# Side-chain replacements in a minibinder against a DUF3189 family protein

The site on this DUF3189 family protein from Eubacteriales posed a problem of mixed chemistry. Its helices, loops and short stretch of strand placed hydrophobic side chains beside amides and charges, so a binder had to cover nonpolar surface while accommodating groups that normally interact with water.

Target sequence: MKVIYCGYRGTYGAYLMAALHAGVYKGDRLPNNQLIKGHFEMCRLYGEQYGNLIYVGVDEELREIYALGCKRFFSVIQRAQTHMNRIFKLDEELYHIDVGRIEGVLPRVIGFLLAHGVNSRFCEKLFYYWFGHKYRCLAKAVNEEKQRLKEARQSNKER

Starting minibinder, 82 residues: MEEEKKKKAKELAERVLKALENRDKEELKRLREEIQRMYRETDDQSEFGYRLAIALEFLNFALLNGKDPKEVAKYFRRAFFE

This is the structural model for those sequences.
């Protein structure tokens, strides 16, 4: 099974939730400023790439964890990738998670400003605000998704 | 963070940056493996653990996610040295 966190961009919320799921970031506490700055620079590096899976890691059950930028087209990407696997006879289940509801609109604004050459120090301040405001909410959502996957597996085993 | 771990983290970051700037994919692969091993042995909520995790993320972009190592180097430098 592949777990795919889909956001507007494959960075920001999608990558952060994928990293939390894969155990790259741990704990309920807000990370230090070094981690937050590193994550901001990764978002700048990645820029405006959509439709490409970003490999993040594996979870404790050895599921591969990815991030994906799909703008507002979560359902289209979900169906397309599921159908491609069937057409090519790949026996791997895909599990898509819609991050766009949860990450809010601020990542879209930050990415837009960076793409248009706005002062990166200002964008970094916005990024710190967003990260501090959303981190625990995103981490909680990841734990809920991991619990849903665990419960689904147990239900299947009991049948 | 202990002074020994700070020195190690700085040395690793310098090696990664140099390998990125030279597009030395073989060294990048070796560094990724070395850093992964250290990360597994380190408390991942420590400052050293976080630095290793960030470095792995940048290495993944250069090795696995299709980014030009020289482009990755620009942002790696900003994350670790600026």
């Amino acid at each position: 099974m592949k777990v795919i966190y889909c956001g507007y961009r494959g960075t920001y919320g999608a990558y952060l939730m994928a990293a939390l799921h894969a155990g790259v970031y741990k704990g309920d506490r807000l990370p230090n400023n070094q981690l937050i700055k590193g994550h901001f620079e990764m978002c700048r590096l990645y820029g405006e790439q959509y439709g490409n899976l970003i490999y993040v890691g594996v979870d404790e059950e050895l599921r591969e964890i990815y991030a994906l930028g799909c703008k507002r087209f979560f359902s289209v990407i979900q169906r397309a990738q599921t159908h491609m696997n069937r057409i090519f006879k790949l026996d791997e289940e895909l599990y898509h998670i819609d991050v766009g509801r949860i990450e809010g609109v601020l990542p879209r604004v930050i990415g837009f400003l960076l793409a248009h050459g706005v002062n990166s120090r200002f964008c970094e301040k916005l990024f710190y605000y967003w990260f501090g405001h959303k981190y625990r909410c995103l981490a909680k959502a990841v734990n809920e998704e991991k619990q849903r996957l665990k419960e689904a597996r147990q239900s299947n085993k009991e049948r | 963070m202990e002074e020994e771990k700070k020195k190690k983290a700085k040395e690793l970051a310098e090696r990664v940056l140099k390998a990125l700037e030279n597009r030395d994919k073989e060294e990048l692969k070796r560094l990724r493996e070395e850093i992964q091993r250290m990360y597994r042995e380190t408390d991942d909520q420590s400052e050293f653990g976080y630095r290793l995790a960030i470095a792995l993320e940048f290495l993944n972009f250069a090795l696995l996610n299709g980014k030009d190592p020289k482009e990755v180097a620009k942002y790696f430098r900003r994350a670790f040295f600026e």

Each variant was made from the current lead, the best design up to that point, and compared with it. All structures and outcomes were computed, and none came from an assay.

## 1. Tyrosine 50 to glutamate

This variant was predicted to bind more strongly than the starting design. In binder helix 3, Tyr50 had rested against target Leu35. Glu50 kept that contact, reached target Pro31 and Asn32, and hydrogen-bonded to both the backbone and side chain of Asn32, whose NH groups probably suited a carboxylate. Binder Lys67 also gained a hydrogen bond to target Gln49. The variant became the current lead.

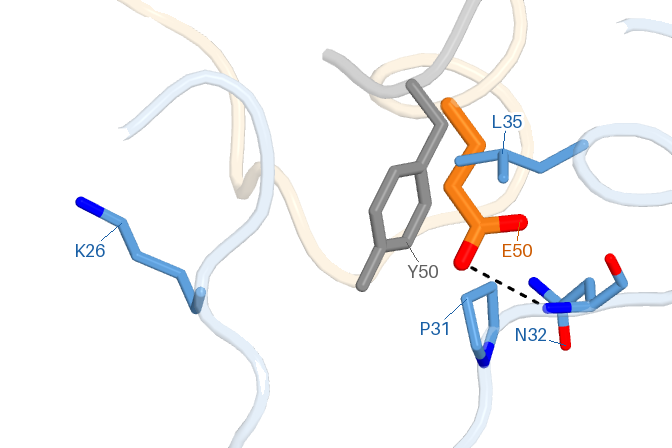
Tyrosine 50 (old side chain, gray) to glutamate (new, orange), with target Lys26, Pro31, Asn32 and Leu35 in blue. In every panel, a dashed line is a polar contact in that particular model; some don't hold up in repeat predictions, and the text doesn't count them.

## 2. Glutamine 45 to serine, glutamate 57 to methionine, phenylalanine 58 to histidine

With these replacements, the modelled complex seemed far more loosely bound. In the lead, loop residue Gln45 hydrogen-bonded to target Arg29. On helix 3, Glu57 hydrogen-bonded to target Tyr15 and Tyr25, while Phe58 covered target Glu41, Met42 and Leu45. The variant could not be placed reliably, and no single replacement could be blamed.

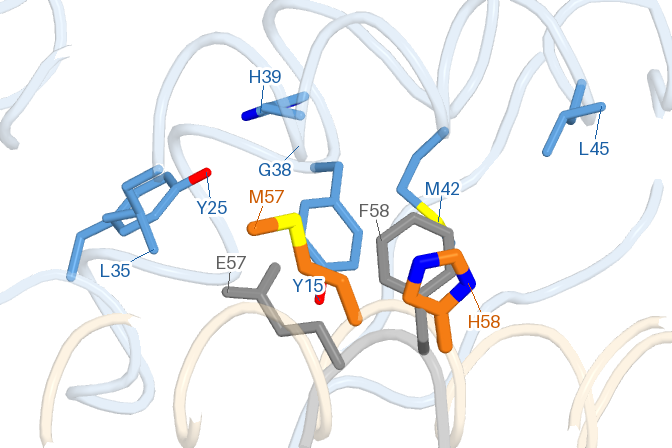
Glutamate 57 to methionine and phenylalanine 58 to histidine, near target Tyr15, Tyr25, Met42 and Leu45.

## 3. Tyrosine 39 to leucine, phenylalanine 61 to tryptophan

Predicted affinity was severely compromised. Tyr39, in helix 2, had hydrogen-bonded to the backbone of target Val24, and Phe61, in helix 3, had sat among target Tyr15, Met42, Leu45 and Ile54. Leucine lacks the hydroxyl and tryptophan may have been too bulky, but no dependable structure emerged to support either idea.

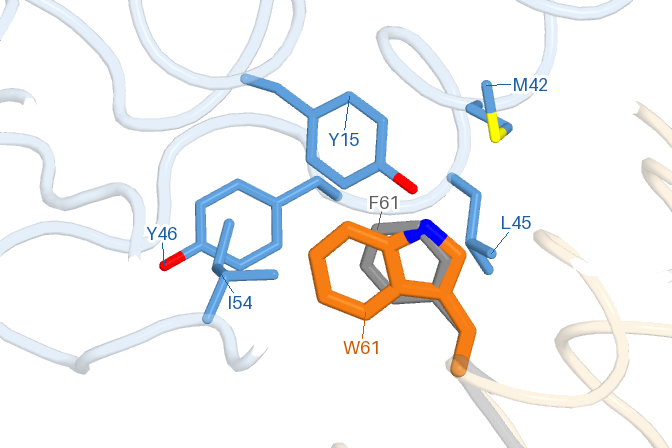
Phenylalanine 61 to tryptophan, overlaid on the earlier pose with target Tyr15, Met42, Leu45 and Ile54.

## 4. Lysine 67 to methionine, phenylalanine 80 to methionine

This variant ranked above the current lead in predicted binding. Loop residue Lys67 had touched target Tyr46 and hydrogen-bonded to target Gln49, whereas Met67 lay against target Leu45 and Tyr46, a plausible home for a nonpolar chain. Position 80, in helix 4, only grazed target Gln34 before and after. Binder Glu71 lost its contact with target Leu45, and binder Arg78 its backbone hydrogen bond to target Lys37. Both methionines were carried forward, their separate contributions unresolved.

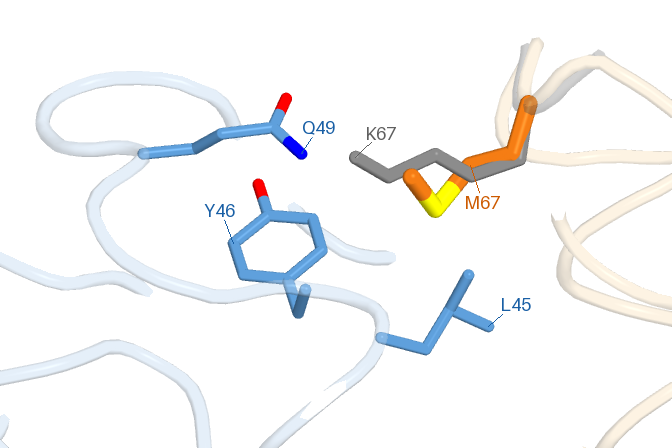
Lysine 67 to methionine, with target Leu45, Tyr46 and Gln49.

## 5. Glutamine 45 to aspartate

The aspartate variant was computed to be a far worse binder than the current lead. Gln45 had leaned on target Arg29, while Asp45 brought a negative charge close to target Asp28. Repulsion was the likely cause, and a new salt bridge from binder Asp44 to target Lys26 did not compensate.

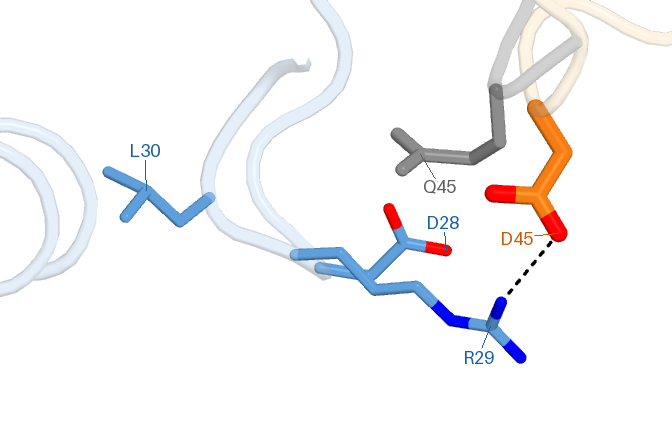
Glutamine 45 to aspartate, with target Asp28, Arg29 and Leu30.

## 6. Glutamate 57 to alanine, alanine 79 to tyrosine

Much weaker binding was predicted for this pair. Glu57 had contacted target Tyr15, Val24 and Met42 and hydrogen-bonded to Tyr25. Ala79, in helix 4, had sat against target Glu41, its backbone bonded to target Gln34. A gap at one position or crowding at the other was conceivable, although the binding geometry was uncertain.

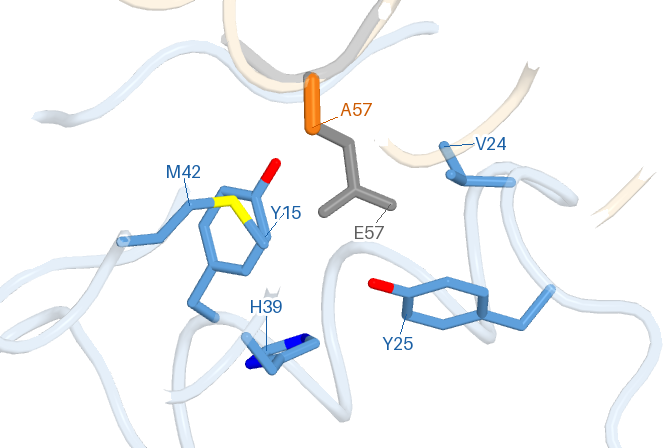
Glutamate 57 to alanine, overlaid on the earlier pose with target Tyr15, Val24, Tyr25 and Met42.

## 7. Glutamate 47 to histidine

With histidine, the modelled complex seemed about as tightly bound. This helix 3 position went from brushing target Asn32 to resting against it, while binder Asp44 lost a hydrogen bond to the backbone of target Lys26. The changes may have been minor or offsetting, and the lead kept Glu47.

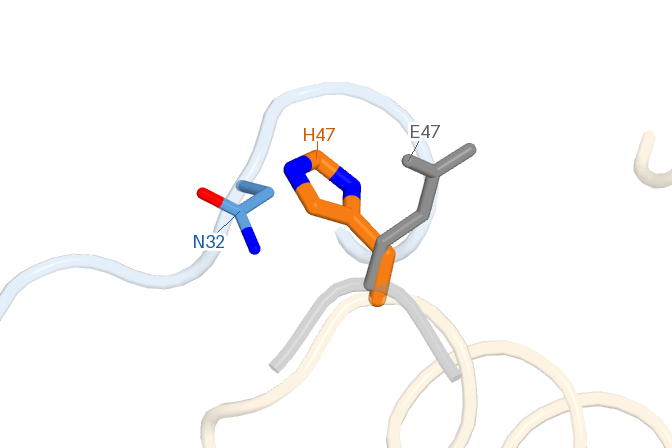
Glutamate 47 to histidine, beside target Asn32.

## 8. Phenylalanine 58 to leucine

Predicted affinity fell sharply. Phe58 had spanned Glu41, Met42 and Leu45 on a target helix, but Leu58 reached only Met42. The binder shifted, forming new contacts with target His39 and Val58 as its Glu50 lost hold of target Leu35 and the Asn32 backbone. This lone replacement suggested that hydrophobicity was insufficient and that the broad ring helped seat the binder.

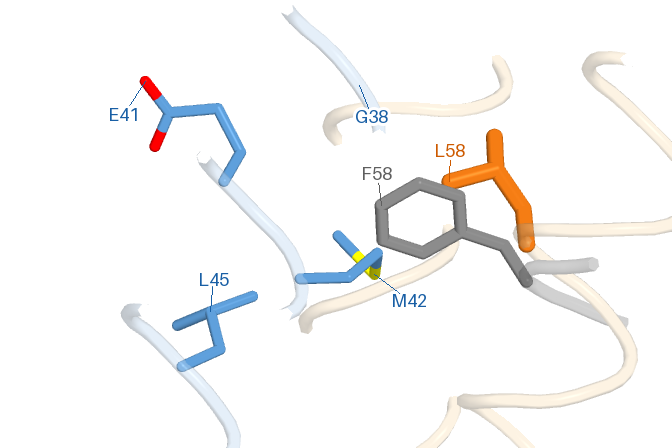
Phenylalanine 58 to leucine, with target Gly38, Glu41, Met42 and Leu45.

## 9. Glutamate 50 to aspartate, phenylalanine 58 to asparagine

The variant ranked far below the current lead in predicted binding. The shorter Asp50 still hydrogen-bonded to target Asn32 but missed its backbone, along with Pro31 and Leu35. Asn58 scarcely reached target Met42, and the binder again moved. Loss of the ring might have sufficed, so the cost of aspartate remained unknown.

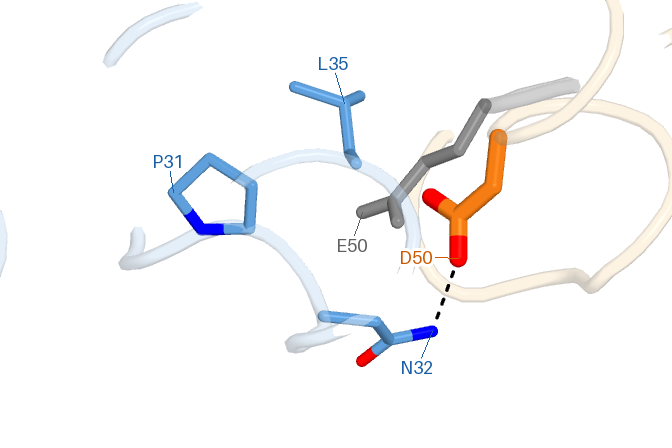
Glutamate 50 to aspartate, with target Pro31, Asn32 and Leu35.

## 10. Asparagine 60 to isoleucine, phenylalanine 61 to isoleucine

This variant was modelled as a much poorer binder. On helix 3, Asn60 had only skimmed target Val56, whereas Phe61 had contacted target Tyr15, Met42, Leu45, Tyr46 and Ile54. Adjacent β-branched residues may have suited the helix poorly, but there was no reliable pose to inspect.

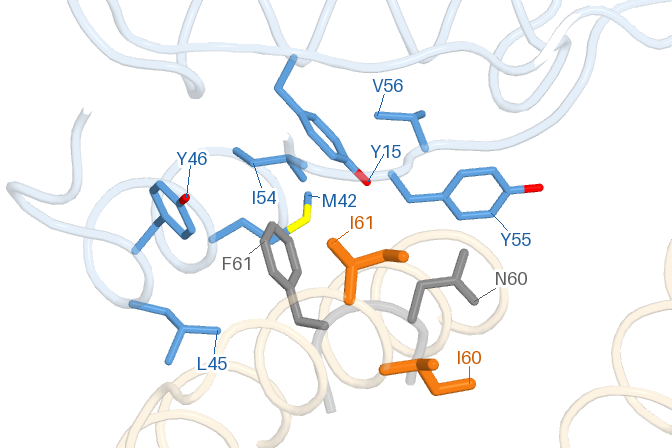
Asparagine 60 and phenylalanine 61 each to isoleucine, overlaid on the earlier pose with target Tyr15, Tyr46, Ile54 and Val56.

## 11. Isoleucine 54 to asparagine, phenylalanine 58 to histidine

The pair was predicted to bind far more weakly than the current lead. Binder Ile54, in helix 3, had covered target Gln34, Leu35 and Gly38, of which Asn54 retained only Gly38. His58 exchanged the phenyl ring's packing for a hydrogen bond to target Tyr46, and the binder was displaced. The movement echoed other Phe58 replacements, though neither change was isolated.

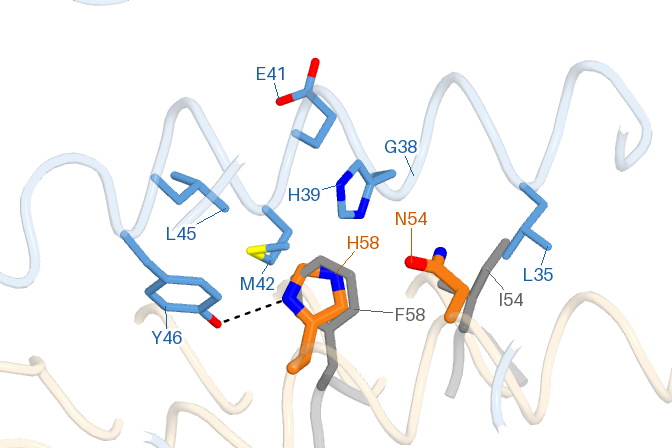
Isoleucine 54 to asparagine and phenylalanine 58 to histidine, with target Leu35, Gly38, Met42 and Tyr46.

## 12. Arginine 51 to leucine, phenylalanine 61 to tyrosine

With these replacements, the computed complex seemed more loosely bound. Leu51, in helix 3, still touched target Gln34 but lacked arginine's hydrogen bond to it. Tyr61 bonded to the backbone of target Met42 while losing target Tyr15 and Ile54, and binder Phe58 slipped off target Leu45. Either the missing bond or the need to accommodate a hydroxyl could have contributed.

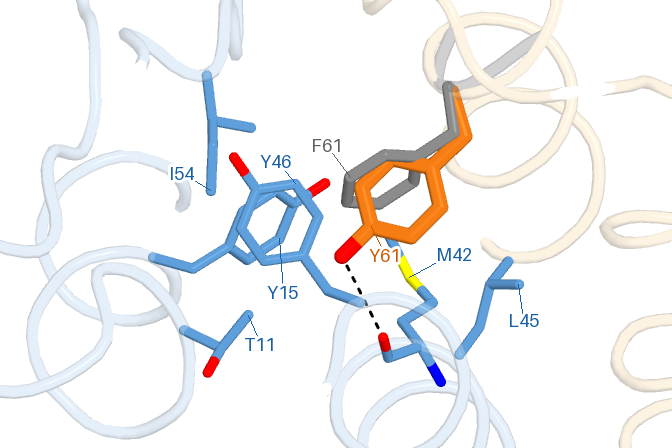
Phenylalanine 61 to tyrosine, with target Tyr15, Met42, Leu45, Tyr46 and Ile54.

## 13. Isoleucine 54 to phenylalanine, valine 72 to serine, arginine 78 to leucine

Expected affinity was greatly reduced. Binder Ile54 had fitted against target Gln34, Leu35 and Gly38. From helix 4, Val72 had touched target Leu45, and Arg78 target Glu41 and Arg44. Any relief from separating the two arginines may have been outweighed by crowding or lost packing, but the arrangement was too uncertain to tell.

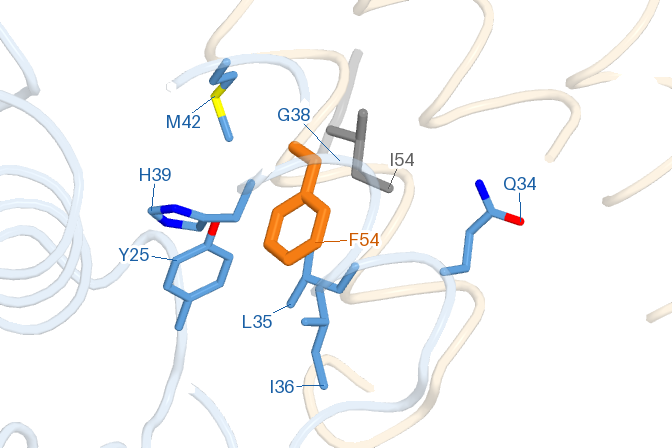
Isoleucine 54 to phenylalanine, overlaid on the earlier pose with target Gln34, Leu35 and Gly38.

## 14. Glutamate 50 to tyrosine, phenylalanine 61 to methionine

Predicted binding placed this variant below the current lead. Both side chains kept their predecessors' packing partners, but Tyr50 made no hydrogen bonds to target Asn32, and binder Arg51 lost its bond to target Gln34. This agreed with the preference for glutamate in the first variant, although methionine may also have mattered.

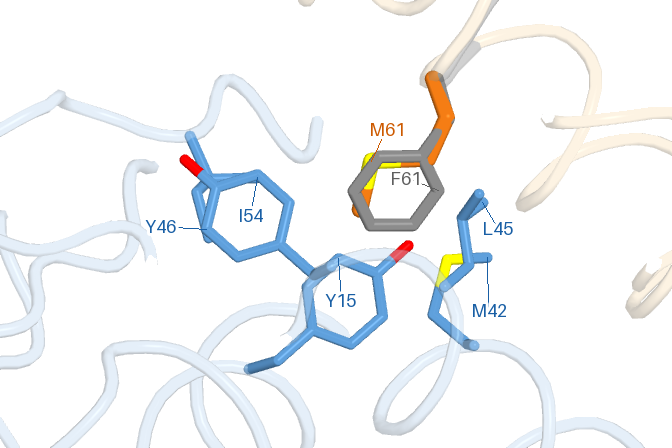
Phenylalanine 61 to methionine, with target Tyr15, Met42, Leu45, Tyr46 and Ile54.

## 15. Glutamate 57 to tryptophan, phenylalanine 61 to arginine, alanine 79 to tryptophan

The variant was computed to be a far worse binder and had no trustworthy pose. Large rings replaced Glu57, which had bonded to target Tyr25, and Ala79, which had abutted target Glu41. Arginine introduced charge where Phe61 had met target Met42 and Leu45. Crowding and charge burial were both plausible penalties.

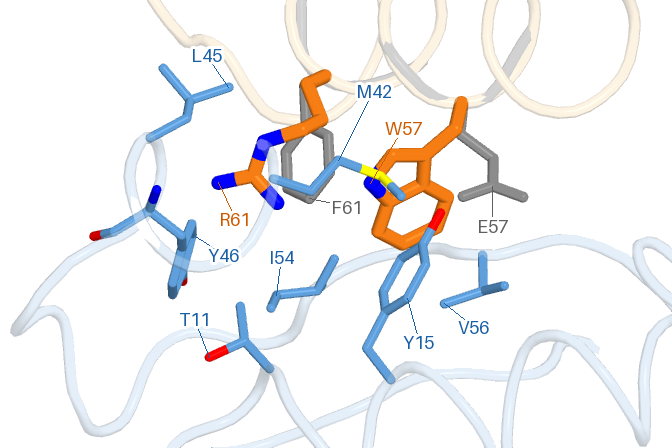
Glutamate 57 to tryptophan and phenylalanine 61 to arginine, overlaid on the earlier pose with target Tyr15, Met42, Leu45 and Tyr46.

## 16. Isoleucine 54 to asparagine, glutamate 57 to methionine, phenylalanine 61 to alanine

This combination was predicted to bind more strongly than the current lead. Asn54 hydrogen-bonded to the backbone of target Gln34 and stayed against Leu35. Met57 lay against target Tyr15 and Tyr25 without glutamate's hydrogen bond, and Ala61 retained only target Tyr46. Elsewhere, binder Asn65 gained a hydrogen bond to Tyr46, while binder Tyr39 and Glu50 gained packing against target Val24 and Gln34, respectively.

Alanine may have let the helix settle differently, and methionine may have avoided burying a charge. Asn54 and Met57 had each appeared in a much poorer variant, but both times alongside His58. No replacement could be credited alone, and all three were carried forward.

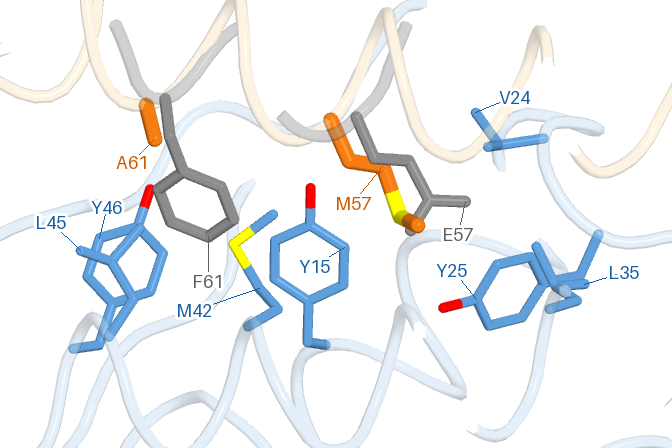
Glutamate 57 to methionine and phenylalanine 61 to alanine, with target Tyr15, Tyr25, Met42 and Tyr46.

## 17. Aspartate 44 to glycine, glutamate 82 to glutamine

With these loop replacements, the modelled complex seemed about as tightly bound as the lead's. Asp44 had no persistent target contact, and Gly44 merely brushed target Lys26. Position 82 remained at the fringe of target Lys37. Both positions appeared peripheral, although binder Tyr39 lost its packing against target Val24. Neither replacement was retained.

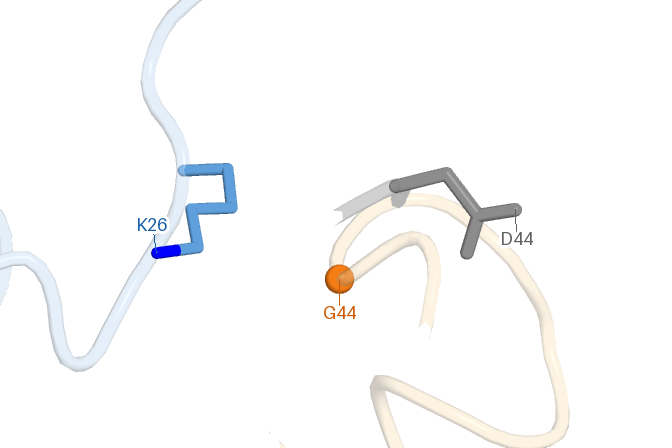
Aspartate 44 to glycine, beside target Lys26.

## Final design and target preferences

Variant 16 was the best overall, with predicted binding far better than that of the starting design. It carried Glu50, Asn54, Met57, Ala61, Met67 and Met80.

Final sequence: MEEEKKKKAKELAERVLKALENRDKEELKRLREEIQRMYRETDDQSEFGERLANALMFLNAALLNGMDPKEVAKYFRRAMFE

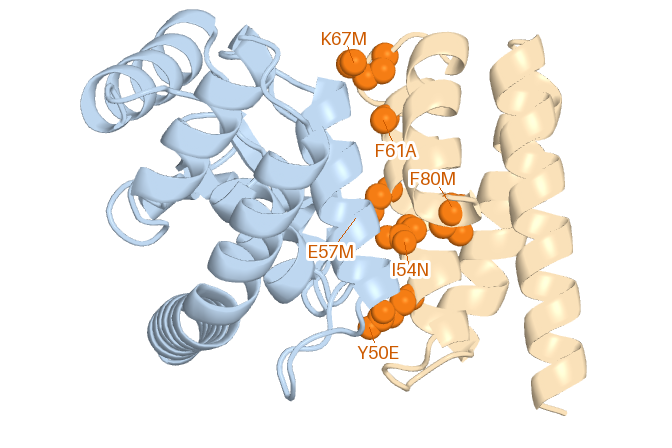
The final complex, with the target pale blue, the binder pale orange and side chains differing from the start as orange spheres.

The predictions favored an interface built on binder helix 3, with phenylalanine at 58 spanning target Gly38, Glu41, Met42 and Leu45, and glutamate at 50 hydrogen-bonding around target Asn32. As a set, they favored a small amide at 54, a flexible nonpolar chain at 57 and alanine at 61. Methionine at 67, introduced with Met80, joined binder Val72 and Tyr75 around target Leu45. Binder Tyr39, Gln45, Arg51 and Asn65 supplied surrounding hydrogen bonds.

The clearest things to avoid were an acidic residue at binder position 45, near target Asp28, and loss of the Phe58 ring. Large aromatics at binder positions 54, 57 or 79, and tryptophan or arginine at 61, also appeared only in disfavored variants, though always alongside other replacements.